Tuning a helical minibinder against a DPANN KH domain protein

The target was a KH domain-containing protein from the DPANN group of archaea, and the starting design was a three-helix binder of 72 residues. None of these binders was made or assayed, so all structures and binding effects are predictions.

Target: MKKVYDVKLMQWITLFENLSGVKVKDAFLRNGSINFIVNKGDLWRAVGKGGKTVKKIEGLIKKKIKIFEFDEDVCKFVANFIYPIKAEKIELEEGIINIYAQGAQTKGLLIGRESKNLKELKEILLRYFDIEGIKIV

Starting design: SEEELDRIIEDELRAFFEFQGNEELRRRLREAFKRVRKIYRESGGKMSPEEAADLFYDEMERVQKEYNREKQ

Backbone model:
């Protein structure tokens, strides 16, 4: 597949896997946070009791982390990716993912400056899904 | 005390749902909390709040595995 991770990202993946006991399906840096995608059902182990594992990893890496589960349903994957932002509805229609958001502020957060957030979401989705595009509705 | 148990379990749920927004899973885990609270009450003081919280953490695993099987 796929991705060639730079040396820093590989080091963070290794640390995460060692401390959490959970395999990383994918990782990327976004908005100053390291995002780890884990297999479905592994999130609770990765977080650990009281969130202690996450707190320990963040302390060692000195960056915030986000962890979310992969899902084979692309709409559920998008919901996981954008969390804690909540869409009213996410649906796939002829290869286009439509994300329905309430209000200009939520839409702005999903799109990001110069569409950065939307471009990153599309890039990550294309690693796993055969989509044509994404719209914020 | 039940207040101590409630605080510990709410902290567990908060830590988990910082990263997870699944409302059906949240509902199932709140039902598991009710079951653990009943077990704690019925222990007649033989179970500490920490022991009950450990039971709840084990319940989180069971509920999630069950939920994920239904999605396969």
């Amino acid at each position: 597949m796929k991705k060639v991770y730079d040396v820093k990202l590989m080091q963070w993946i290794t640390l995460f896997e060692n401390l959490s006991g959970v395999k990383v399906k994918d990782a990327f840096l976004r908005n100053g946070s390291i995002n780890f995608i884990v297999n479905k059902g592994d999130l609770w182990r990765a977080v650990g009791k009281g969130g202690k594992t996450v707190k320990k990893i963040e302390g060692l890496i000195k960056k915030k982390i986000k962890i979310f589960e992969f899902d084979e349903d692309v709409c559920k994957f998008v919901a996981n990716f954008i969390y804690p932002i909540k869409a009213e509805k996410i649906e796939l229609e002829e290869g286009i993912i439509n994300i329905y958001a309430q209000g200009a502020q939520t839409k702005g957060l999903l799109i990001g400056r110069e569409s950065k957030n939307l471009k990153e979401l599309k890039e990550i989705l294309l690693r796993y899904f055969d989509i044509e595009g994404i719209k914020i509705v | 005390s039940e207040e101590e148990l409630d605080r510990i379990i709410e902290d567990e749920l908060r830590a988990f749902f910082e990263f997870q927004g699944n409302e059906e899973l949240r509902r199932r885990l709140r039902e598991a909390f009710k079951r653990v609270r009943k077990i704690y009450r019925e222990s007649g003081g033989k179970m500490s709040p920490e022991e009950a919280a450990d039971l709840f953490y084990d319940e989180m695993e069971r509920v999630q595995k069950e939920y994920n099987r239904e999605k396969q």

The binder sat on the target mainly through helices 1 and 3. From helix 1, Phe16 lay against target Leu43 and Trp44, and Phe19 against target Leu43, Val47, Val54 and Lys66. From helix 3, Tyr57 and Glu61 rested on target Trp44, while Asp54 formed a salt bridge with target Lys49. Each candidate was built on, and compared with, the best design so far, called the parent sequence.

1. Arginine 26 to tryptophan, with asparagine 68 to glutamine, scored far below the parent sequence. Binder Arg26, in helix 2, had only grazed target Tyr83, and Asn68, in helix 3, had rested on target Lys40. The candidate could not be placed reliably, and those modest contacts did not explain so large a drop.

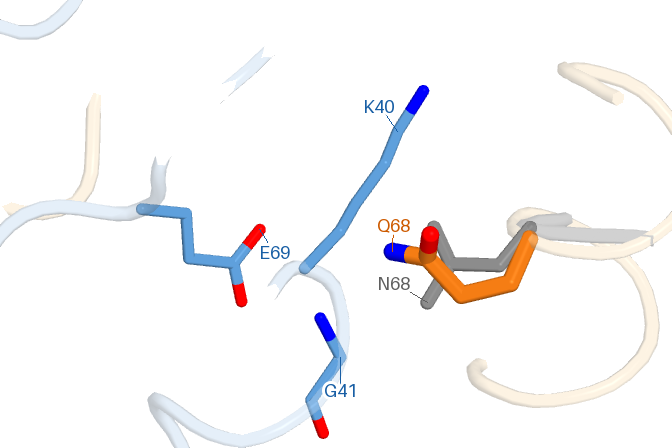
Asparagine 68 to glutamine, overlaid on the earlier pose near target Lys40, Gly41 and Glu69, with the old side chain gray, the new one orange and target residues blue. Throughout, dashed lines are the polar contacts of just the one model drawn; the text follows the consensus of the predictions, so the two can differ.

2. With glutamate 18 to aspartate and glutamine 20 to isoleucine, predicted binding was greatly reduced. Binder Glu18 had hardly reached target Tyr83, while Gln20, in the loop after helix 1, had leaned on target Leu43. No dependable pose emerged. A branched side chain may have suited that loop poorly.

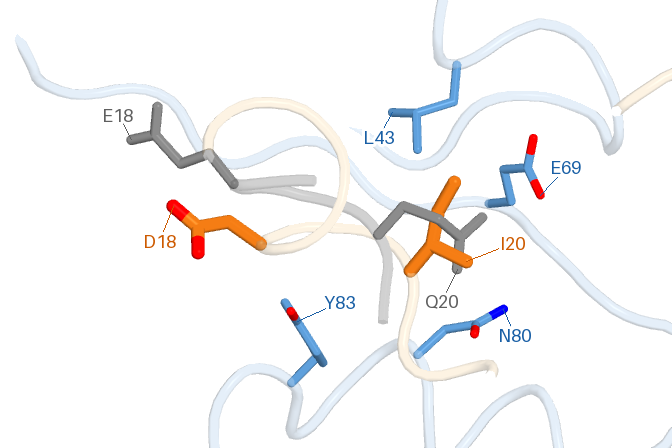
Glutamine 20 to isoleucine and glutamate 18 to aspartate, with target Leu43, Glu69, Asn80 and Tyr83.

3. Glutamate 12 to lysine plus asparagine 68 to leucine ranked far lower. Binder Glu12, in helix 1, had lain along target Lys49 and hydrogen-bonded to the backbone of target Gly50. Lysine cannot accept such a bond and might repel Lys49. The pose was uncertain, however, and the replacement beside target Lys40 could also have mattered.

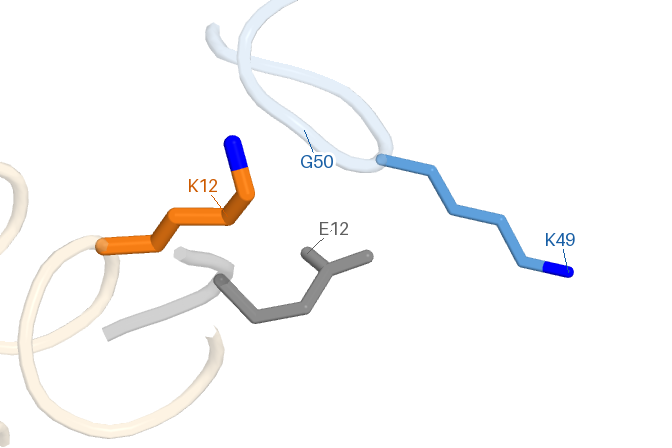
Glutamate 12 to lysine, overlaid on the earlier pose near target Lys49 and Gly50.

4. Glutamate 12 to aspartate and lysine 71 to leucine were together predicted to be very damaging. Aspartate kept the negative charge that had faced target Lys49 and Gly50, and leucine removed a positive charge from helix 3 near target Lys76. Both looked chemically reasonable, yet no convincing pose resulted, and the old contacts did not reveal why.

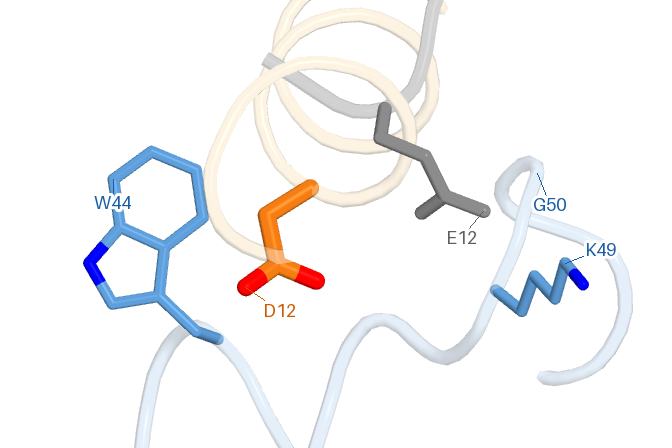
Glutamate 12 to aspartate, with target Trp44, Lys49 and Gly50.

5. Aspartate 54 to methionine, paired with tyrosine 57 to valine, sharply reduced predicted binding. Binder Asp54 had supplied the salt bridge to target Lys49. Tyr57 had covered target Trp44, Gly48 and Lys49 and hydrogen-bonded to the Trp44 backbone. Losing both the charge and the broad ring plausibly explained why no clear pose remained.

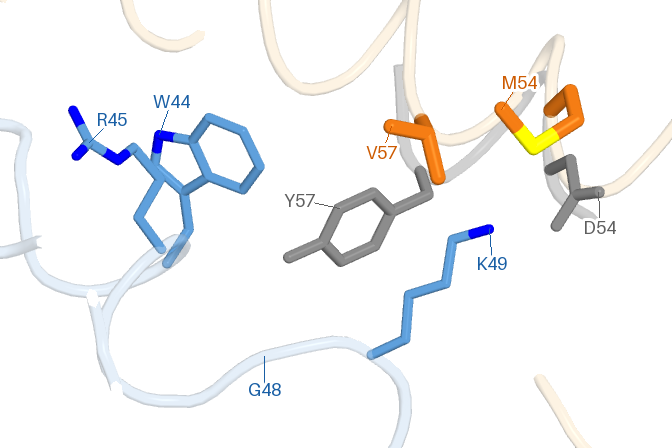
Tyrosine 57 to valine and aspartate 54 to methionine, overlaid on the earlier pose near target Trp44, Arg45, Gly48 and Lys49.

6. Glutamine 20 to serine with asparagine 68 to tyrosine scored above the parent sequence, and both were carried forward. Binder Ser20 gave up the contact with target Leu43, but its backbone hydrogen-bonded to target Tyr83. Tyr68 kept the contact with target Lys40, extended over Gly41 and hydrogen-bonded to Glu69. Glycine leaves room for a flat ring, which may have helped, although either replacement could have driven the gain.

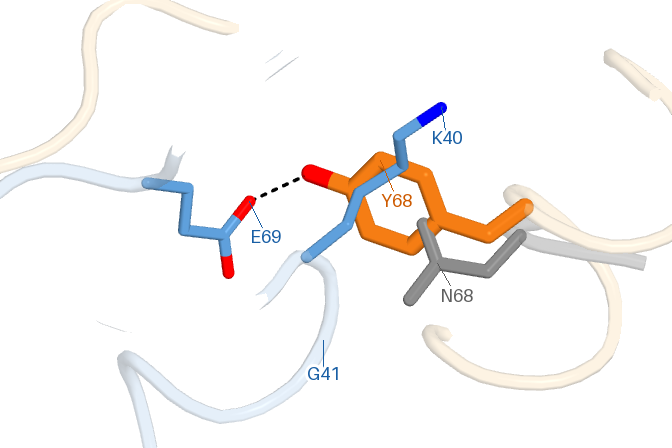
Asparagine 68 to tyrosine, with target Lys40, Gly41 and Glu69.

7. Phenylalanine 19 to tyrosine and alanine 53 to aspartate left predicted binding essentially unchanged, so the parent sequence stayed. Binder Tyr19 retained the packing on target Leu43, Val47, Val54 and Ile67 but lost Lys66. In helix 3, Asp53 brushed target Lys49, where alanine had made no lasting contact. The greasy patch apparently accommodated either ring.

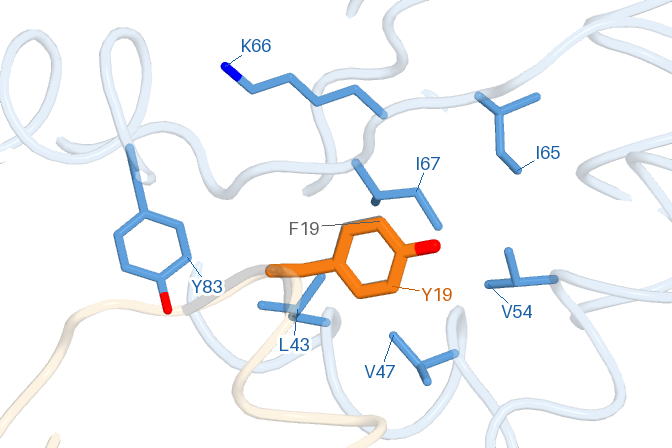
Phenylalanine 19 to tyrosine, with target Leu43, Val47, Val54, Ile65, Lys66, Ile67 and Tyr83.

8. Phenylalanine 19 to isoleucine plus tyrosine 57 to phenylalanine ranked much lower, with no trustworthy pose. Isoleucine may have been too short to fill the target patch between Leu43 and Ile67 as the ring had. Binder Tyr57, lying on target Trp44 and Lys49, lost its hydroxyl at the same time, so the cause remained ambiguous.

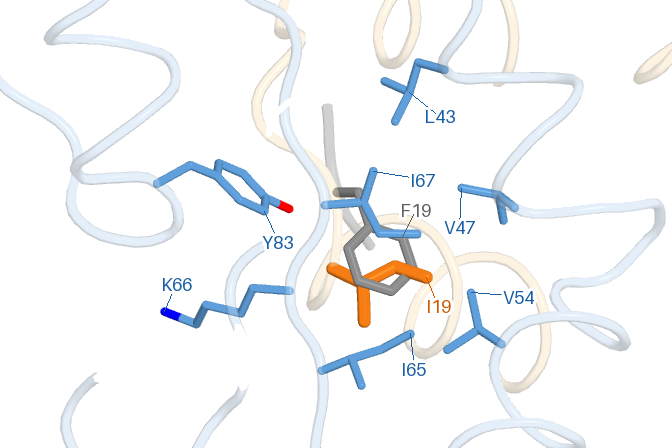
Phenylalanine 19 to isoleucine, with target Leu43, Val47, Val54, Ile65, Lys66, Ile67 and Tyr83.

9. For glutamate 12 to aspartate with leucine 13 to isoleucine, predicted binding was improved, and this became the parent sequence. Binder Asp12 kept the hydrogen bond to the target Gly50 backbone but no longer lay along Lys49. Neither residue at binder position 13 touched the target consistently, so the contacts offered little explanation. Aspartate alone was evidently not enough to account for the drop in candidate 4.

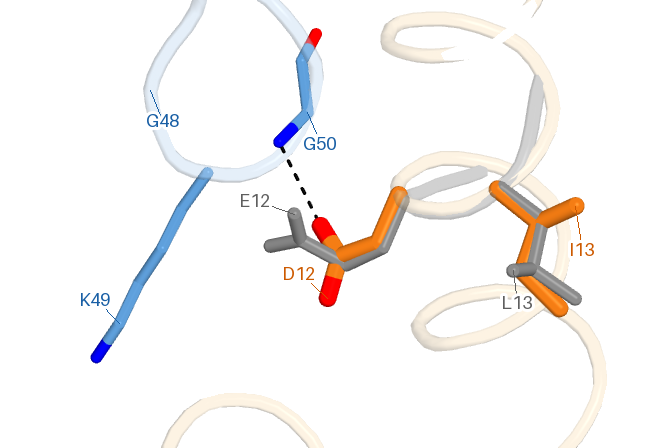
Glutamate 12 to aspartate and leucine 13 to isoleucine, with target Gly48, Lys49 and Gly50.

10. Alanine 53 to aspartate and glutamine 64 to valine were predicted to be advantageous, and both were kept. Binder Asp53 again only skimmed target Lys49. In helix 3, Gln64 had touched target Trp44, whereas Val64 touched both Trp44 and Gly41. A compact nonpolar group probably fitted well beside the indole ring, though valine was never tried alone.

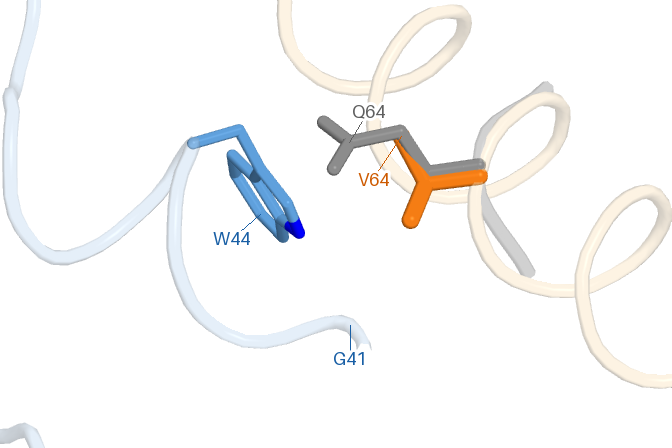
Glutamine 64 to valine, with target Gly41 and Trp44.

11. Aspartate 12 to glutamate, with glutamate 61 to arginine, scored below the parent sequence. Binder Glu12 regained its contact with target Lys49, Arg61 stayed on target Trp44, and Asp53 formed a salt bridge with Lys49. However, binder Ala15 lost target Gly50, and Phe19 lost target Ile67. The longer acid may have nudged helix 1, or arginine may have been unwelcome near target Arg45.

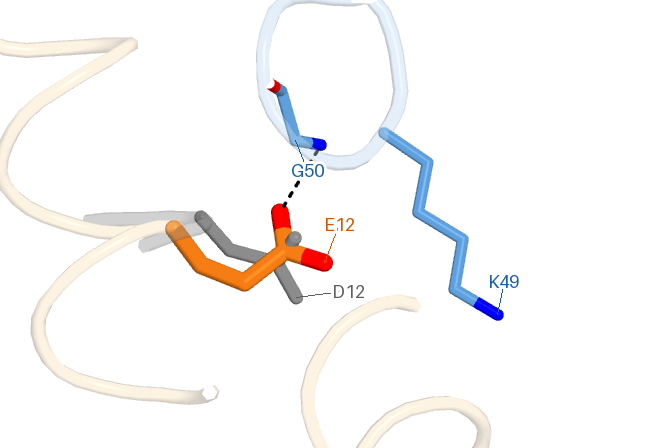
Aspartate 12 to glutamate, with target Lys49 and Gly50.

12. Serine 20 to phenylalanine and glutamate 61 to valine ranked far lower. Binder Phe20 traded the backbone bond to target Tyr83 for packing on Leu43, while Val61 remained on target Trp44. Binder Asp53 gained its salt bridge, but Phe16 lost target Leu43, Met60 lost target Trp44, and Glu23 lost a salt bridge with target Lys86. The bulky ring may have displaced its neighbours.

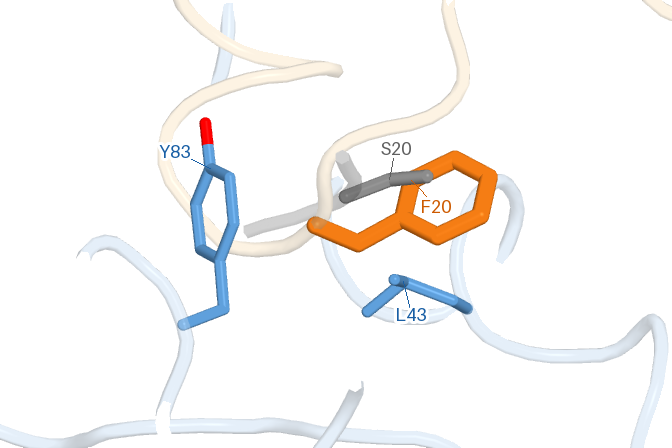
Serine 20 to phenylalanine, with target Leu43 and Tyr83.

13. Predicted binding was strongly reduced by aspartate 12 to glutamine with serine 20 to glutamate. Binder Gln12 touched target Gly50 without the hydrogen bond. Glu20 kept the backbone bond to target Tyr83 and reached Leu43, but brought a negative charge close to target Glu69. Binder Met60 also left target Trp44. These costs seemingly outweighed a salt bridge gained between binder Asp53 and target Lys49.

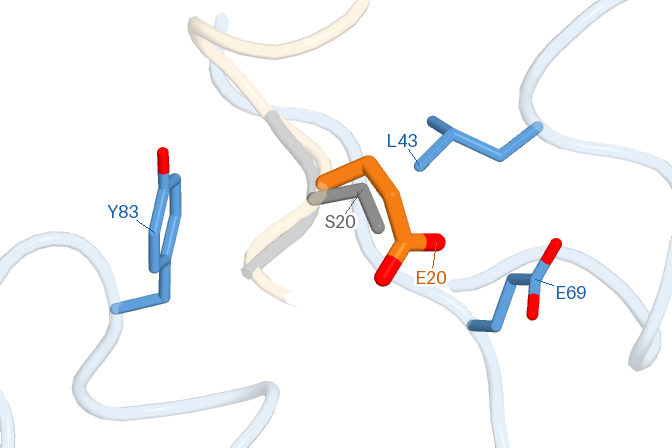
Serine 20 to glutamate, with target Leu43, Glu69 and Tyr83.

14. Serine 20 to aspartate plus aspartate 54 to proline was predicted to be severely damaging, and no reliable pose was found. Proline removed a salt bridge to target Lys49 and probably distorted helix 3. Aspartate again put an acid in the binder loop that had bonded to target Tyr83. Either could have been responsible.

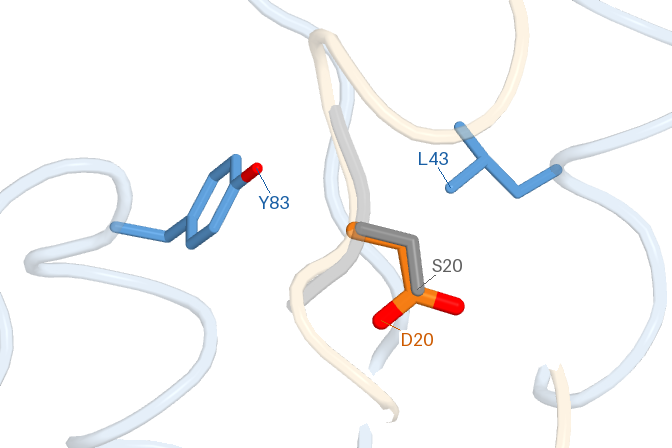
Serine 20 to aspartate, with target Leu43 and Tyr83.

15. Phenylalanine 16 to isoleucine with glutamate 18 to lysine ranked higher and became the parent sequence. Binder Ile16 packed on target Leu43 and Trp44 as the ring had, and Lys18 stayed at the fringe of target Tyr83. Salt bridges appeared between binder Asp53 and target Lys49, and between binder Glu61 and target Arg45. The smaller residue at position 16 may have let helix 3 settle closer, though its effect was not isolated.

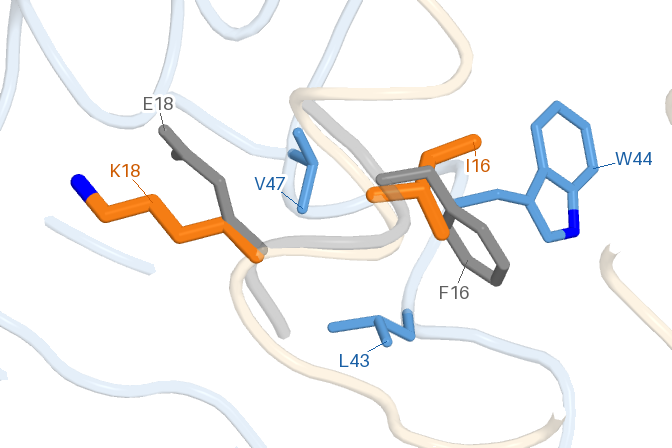
Phenylalanine 16 to isoleucine and glutamate 18 to lysine, with target Leu43, Trp44 and Val47.

16. Aspartate 12 to glutamate and glutamate 23 to tyrosine scored far below the parent sequence. Binder Glu12 held the target Gly50 bond and again lay along Lys49. In helix 2, Tyr23 packed on target Lys86 and hydrogen-bonded to it, replacing a salt bridge. Losing that charge pair may have been costly, although the return to Glu12 had also accompanied the drop in candidate 11.

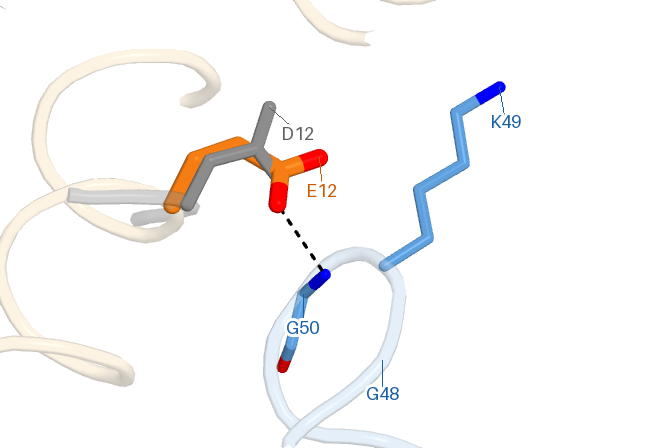
Aspartate 12 to glutamate, with target Gly48, Lys49 and Gly50.

The best design was candidate 15, which ranked far higher than the start and had a confidently predicted interface. It carried the new binder residues Asp12, Ile13, Ile16, Lys18, Ser20, Asp53, Val64 and Tyr68.

Final design: SEEELDRIIEDDIRAIFKFSGNEELRRRLREAFKRVRKIYRESGGKMSPEEADDLFYDEMERVVKEYYREKQ

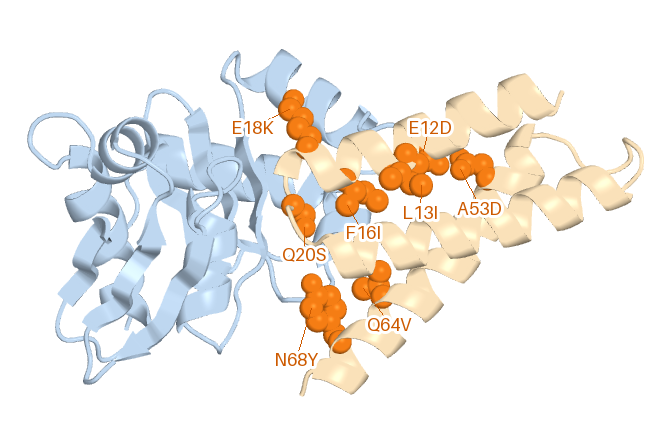
The final complex, with the target pale blue, the binder pale orange and side chains that differ from the start as orange spheres.

Since replacements came in pairs, preferences at single positions are inferences. The predictions favored nonpolar cover for the target's Leu43 and Trp44 surface: isoleucine at binder position 16, an aromatic ring at 19 reaching target Val47 and Val54, and Tyr57, Met60 and Val64 around the tryptophan. At the edge, they favored binder Tyr68 lying over target Gly41 and bonding to Glu69.

Around that core they favored acids: binder Asp12 at the target Gly50 backbone, Asp53 and Asp54 at target Lys49, Glu61 at target Arg45, and Glu23 at target Lys86. Binder position 20 did best with small, uncharged serine. The changes to avoid, on these predictions, were bulk or negative charge at 20, loss of the rings at 19 or 57, proline in helix 3, and removing or reversing the charges at 12, 23, 54 and 61.